The starting design is an antibody Fv modelled against a WGR domain-containing protein, where it sits across a patch of strands and loops.

Target: MTSRMIGDFRVRCSVAQEDEQGYRVQIWTRRVGGTAPEKCWTVPGQAPFSSLHEAEQESRQLFQGINGVRFNGEPEFAHASA

Starting design: VH: QITLKESGPTLVKPTQTLTLTCTVSGFSVSDQAVNWIRQPPGKALEWLGVIEISDKKYYNAAFMSRLTITKDNSKNQVVLTMNNMDPVDTATYYCARDNPESNGGAFDYWGQGTLVTVSS VL: DIQMTQSPSSLSASVGDRVTITCKASQDIRDDLAWYQQKPGKAPKLLIYDASNRHTGVPDRFSGSGYGTDFTFTISSLQPEDIATYFCQQGYNLPLTFGQGTKLEIK

Every structure and outcome here comes from computation, with nothing measured at the bench. Numbering runs sequentially along each chain. Antibody residues are marked heavy or light, and all others are the target's.

Heavy Tyr58, light Leu94 and light Leu96 gather around the target's Phe71. Salt bridges join heavy Glu52 to Arg31 and light Asp32 to Lys39, while heavy Pro100 meets Thr35 and Ala36 backbone to backbone.

Q: Light Leu94, in CDR-L3, rests against Phe71. What does L94V do?

A: The modelled interface improves, and this variant becomes the incumbent, the design to beat. Valine still touches Phe71, so the shorter hydrophobic side chain may simply fit better.

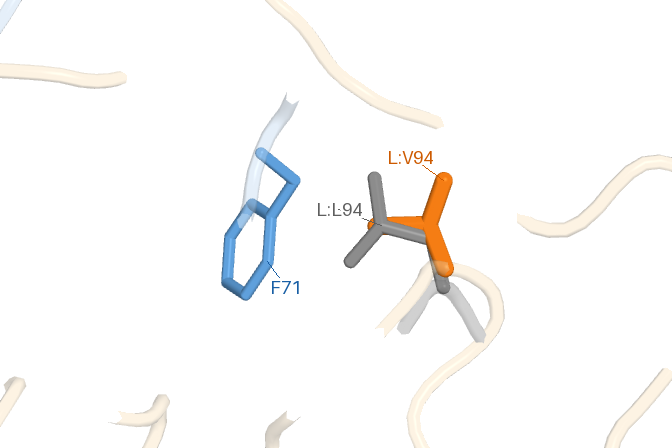
Light L94V beside Phe71, with the old side chain gray, the new one orange and the target blue. Here and below, any dashes link polar atoms that lie close in one sampled model; only those that persist from model to model count as bonds in the text.

Q: Heavy Ile53, in CDR-H2, grazes Asp8, Val32 and Gly33. How does I53V fare?

A: It is expected to reduce affinity sharply. The variant cannot be placed reliably on the target, which such faint contacts do not explain.

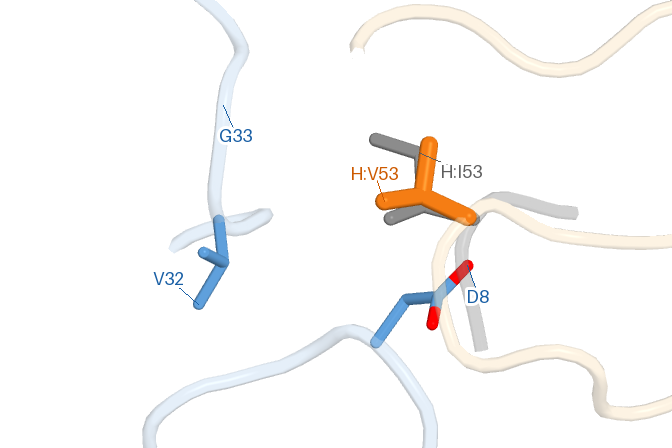
Heavy I53V with Asp8, Val32 and Gly33.

Q: Heavy Lys56 skims Asp8 and Val69, heavy Asn103 lies against Pro37 and Lys39, and light Arg30 hydrogen-bonds to the Cys40 backbone while leaning on Trp41. What about heavy K56D + heavy N103S + light R30D?

A: The modelled interface deteriorates. Heavy Ser103 keeps its packing, but light Asp30 only brushes Lys39. Losing arginine's reach is a plausible cause, though the swaps are not separated here.

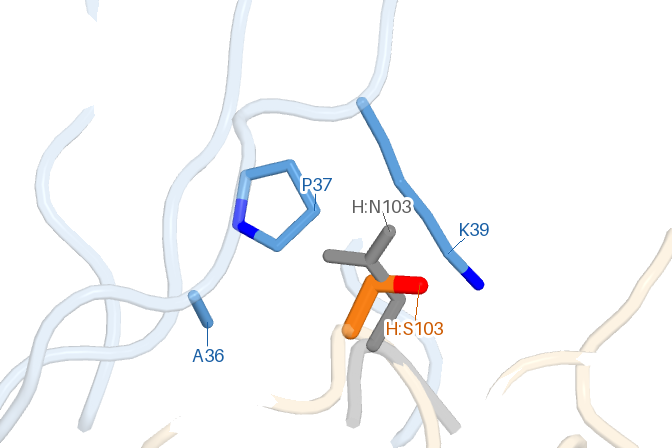
Heavy N103S with Ala36, Pro37 and Lys39.

Q: Heavy Ser102, in CDR-H3, just reaches Ala36. What follows from S102I?

A: A much weaker binder is expected, and no dependable arrangement emerges. This loop position may prefer a small side chain.

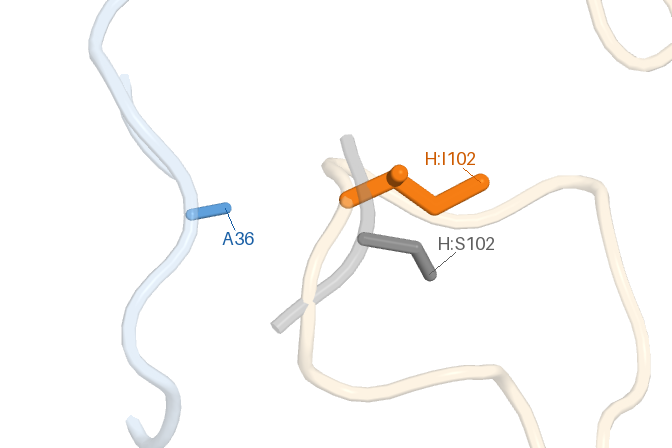
Heavy S102I beside Ala36.

Q: Heavy Ser54 hydrogen-bonds to Asp8, heavy Ile53 grazes it, and heavy Asn103 meets Pro37 and Lys39. How does heavy I53K + S54Y + N103D compare?

A: It is predicted to diminish binding greatly. The complex becomes uncertain, and no single swap can be blamed.

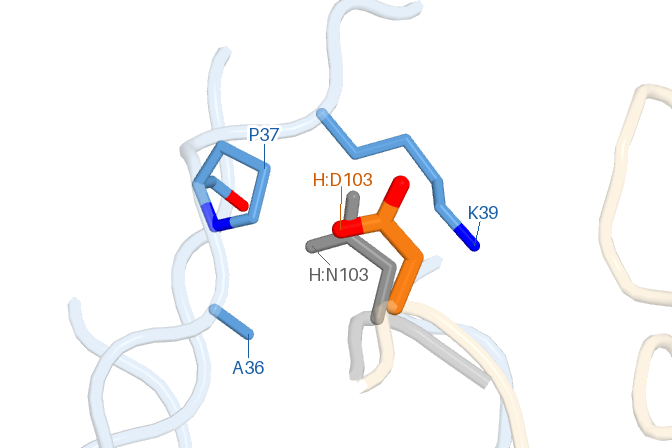
Heavy N103D with Ala36, Pro37 and Lys39.

Q: Heavy Asn103 and Gly104 sit by Lys39, and light Tyr92 holds Asn72 through packing and backbone hydrogen bonding. What comes of heavy N103W + heavy G104Y + light Y92H?

A: The modelled interface deteriorates severely, leaving no trustworthy placement. Adjacent aromatics might crowd CDR-H3, but the light swap could also contribute.

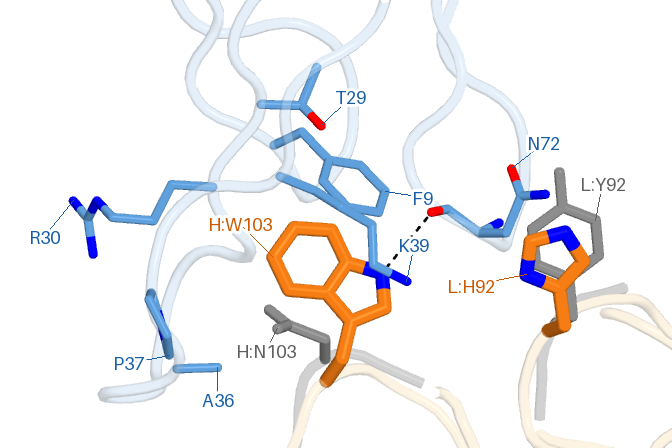
Heavy N103W and light Y92H amid target residues including Pro37, Lys39 and Asn72.

Q: Heavy Ser54 engages Asp8 with both backbone and side chain. What does S54D do alone?

A: Expected affinity falls steeply, and the binding geometry is unresolved. A likely reason is that a hydrogen-bond donor becomes a negative charge facing another.

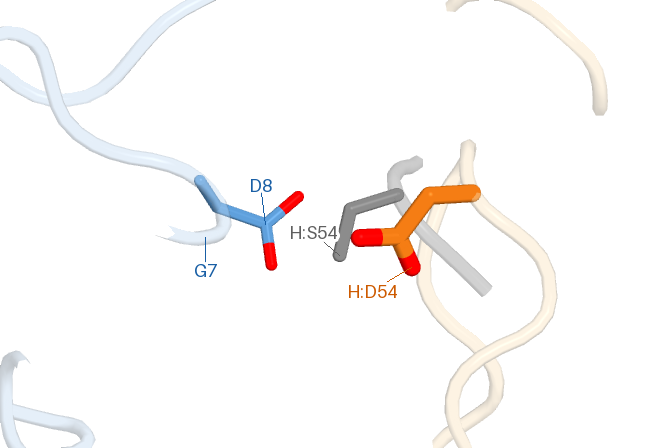
Heavy S54D laid onto the earlier design's pose, near Gly7 and Asp8.

Q: Heavy Asp98 skims Arg31, light Gly91 skims Phe71, and light Ile29 has no lasting contact. What about heavy D98F + light I29V + light G91Y?

A: Predicted binding is essentially unchanged, so the incumbent stays. Heavy Phe98 settles against Arg31 and Phe71, while the light swaps add no firm contact. Extra packing does not guarantee a gain.

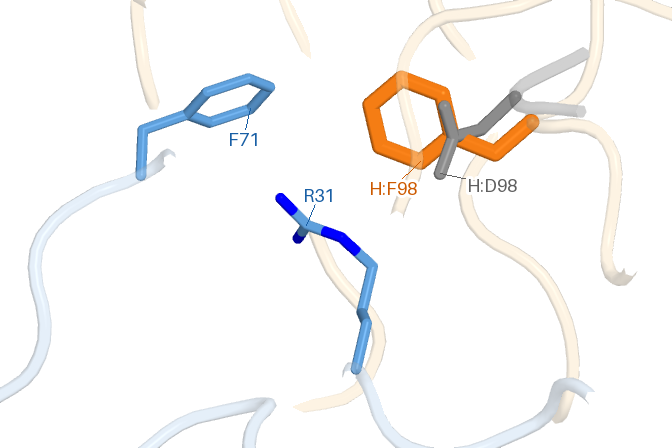
Heavy D98F with Arg31 and Phe71.

Q: Heavy Gly105, in CDR-H3, lies at the edge of Phe71. What happens with G105N?

A: The swap is expected to enhance affinity and is carried forward. Asparagine hydrogen-bonds to Arg31 and presses against Phe71, while heavy Asn103 gains hydrogen bonds to the Pro37 backbone and Lys39. The added side chain may fill a gap and settle the loop.

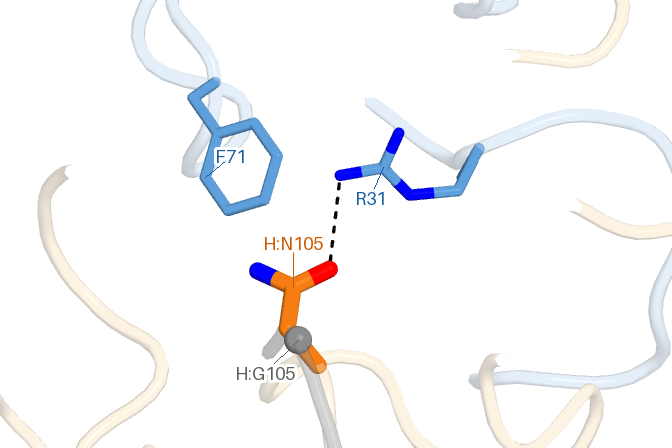
Heavy G105N with Arg31 and Phe71.

Q: Heavy Glu52 pairs with Arg31 but sits close to the like-charged Asp8. Light Tyr92 contacts Asn72, and light Asn93 brushes Arg70 and Asn72. How does heavy E52F + light Y92N + light N93D fare?

A: The set is predicted to boost binding and joins the incumbent. Heavy Phe52 lies against Arg31 and Phe71, light Asn92 hydrogen-bonds to Asn72, and light Asp93 forms a salt bridge with Arg70. These gains, with less repulsion at Asp8, probably outweigh the lost Arg31 bridge and hydrogen bonds from heavy Gln32, heavy Asn105 and the heavy Ser54 backbone. Each swap's share is unknown.

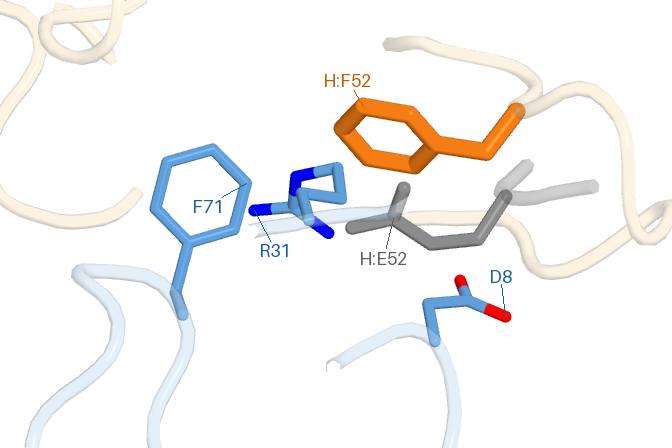
Heavy E52F with Asp8, Arg31 and Phe71.

Q: Heavy Ile53 now rests on Val32. What does I53V do in this setting?

A: The modelled interface holds about level, and isoleucine stays. Valine makes no persistent contact. Since the same swap was very costly earlier, its effect seems to depend on the surrounding sequence.

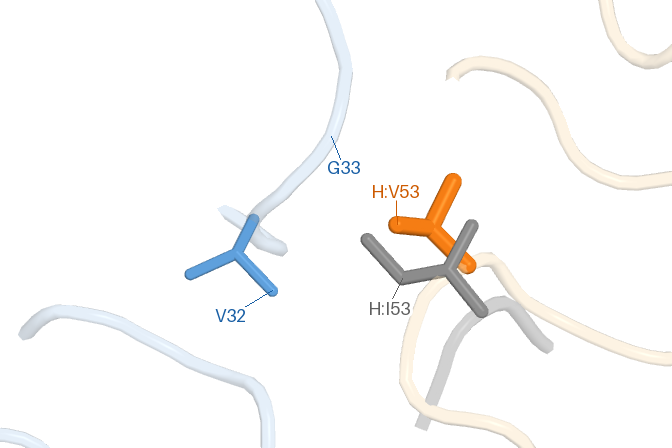
Heavy I53V with Val32 and Gly33.

Q: Heavy Asn103 hydrogen-bonds to the Pro37 backbone and to Lys39. What about N103W alone?

A: This variant is expected to be a weaker binder. Tryptophan reaches Phe9, Thr29, Arg30, Ala36 and Lys39 on the target and bonds to the Asn72 backbone. However, asparagine's hydrogen bonds vanish, as does light Arg30's bond to Cys40, suggesting that the bulk displaces better contacts.

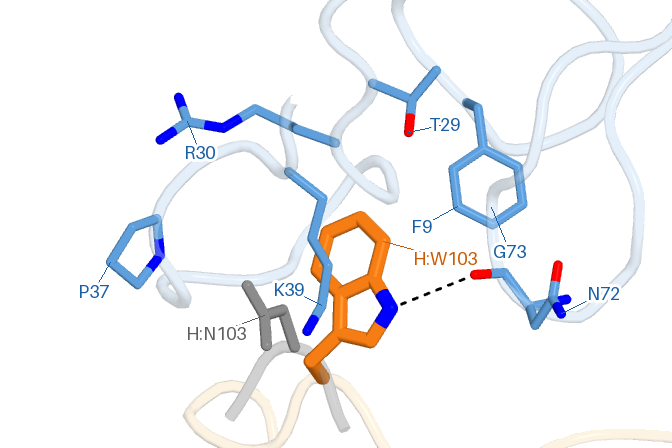
Heavy N103W among target residues including Phe9, Thr29, Lys39 and Asn72.

Q: Heavy Ser102 still only grazes Ala36. How does S102E compare?

A: Predicted binding drops sharply. Glutamate also just grazes Ala36, but contacts shift elsewhere: the heavy chain gains some at Gly33 and Asp8, while light Arg30 loses its Cys40 bond and light Asn92 its Asn72 packing. As with isoleucine, size may be the trouble.

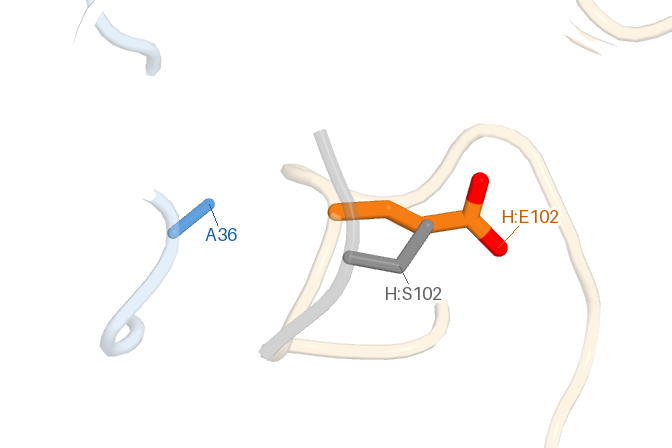
Heavy S102E beside Ala36.

Q: Light Arg30, in CDR-L1, spans the Cys40 backbone and Trp41. What does R30T bring?

A: It is expected to reduce affinity. Threonine has no stable hold on the target, and light Asn92 loses its hydrogen bond to Asn72. Like aspartate, threonine is probably too short.

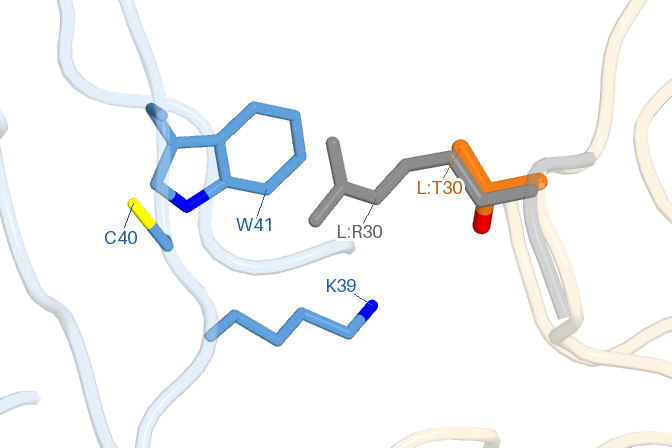
Light R30T with Lys39, Cys40 and Trp41.

Q: Light Asp32, also in CDR-L1, forms a salt bridge with Lys39. What is the effect of D32E?

A: The modelled interface deteriorates badly. The bridge survives, but hydrogen bonds to Pro37, Cys40 and Asn72 disappear. The extra methylene may push neighbouring contacts out of register.

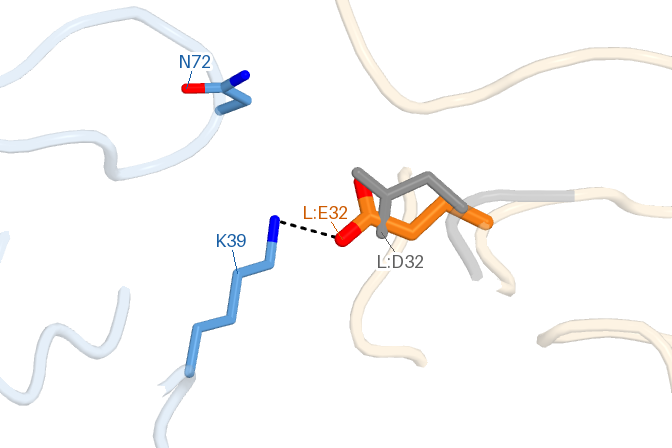
Light D32E with Lys39 and Asn72.

Q: Heavy Gln32 brushes Gly33 and Gly34, heavy Lys56 skims Asp8, and heavy Tyr58 leans on Phe71. What about heavy Q32T + K56H + Y58K?

A: A far weaker binder is expected. Heavy Thr32 loses touch, heavy His56 still skims Asp8, and heavy Lys58 still meets Phe71. Lysine may be a poor substitute for an aromatic ring there, though that swap is not isolated.

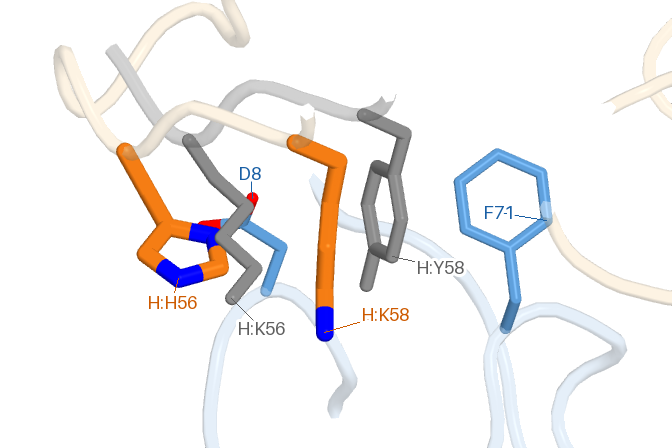
Heavy Y58K and K56H with Asp8 and Phe71.

The best design carries heavy E52F + G105N and light Y92N + N93D + L94V. Its interface is modelled with confidence, and it is predicted to bind far better than the start.

Final design: VH: QITLKESGPTLVKPTQTLTLTCTVSGFSVSDQAVNWIRQPPGKALEWLGVIFISDKKYYNAAFMSRLTITKDNSKNQVVLTMNNMDPVDTATYYCARDNPESNGNAFDYWGQGTLVTVSS VL: DIQMTQSPSSLSASVGDRVTITCKASQDIRDDLAWYQQKPGKAPKLLIYDASNRHTGVPDRFSGSGYGTDFTFTISSLQPEDIATYFCQQGNDVPLTFGQGTKLEIK

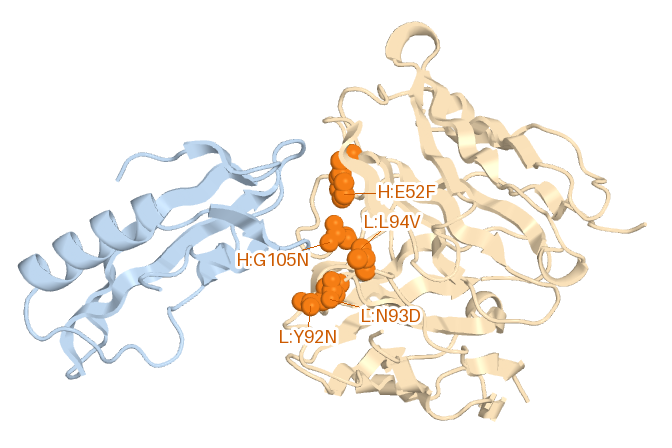
The final complex, with the target pale blue, the antibody pale orange and the changed side chains as orange spheres.

The predictions favor surrounding Phe71 with uncharged side chains: aromatics at heavy 52 and 58, asparagine at heavy 105, valine at light 94 and leucine at light 96. Around that core, they favor polar partners of suitable length. Light Asp32 and Asp93 pair with Lys39 and Arg70, light Arg30 reaches Cys40 and Trp41, and light Asn92 meets Asn72. Heavy Ser54 bonds to Asp8, while heavy Pro100 and Asn103 hold the stretch from Thr35 to Lys39.

The same predictions argue against an acid facing Asp8, larger residues at heavy 102, tryptophan at heavy 103, a short side chain at light 30 and a longer acid at light 32.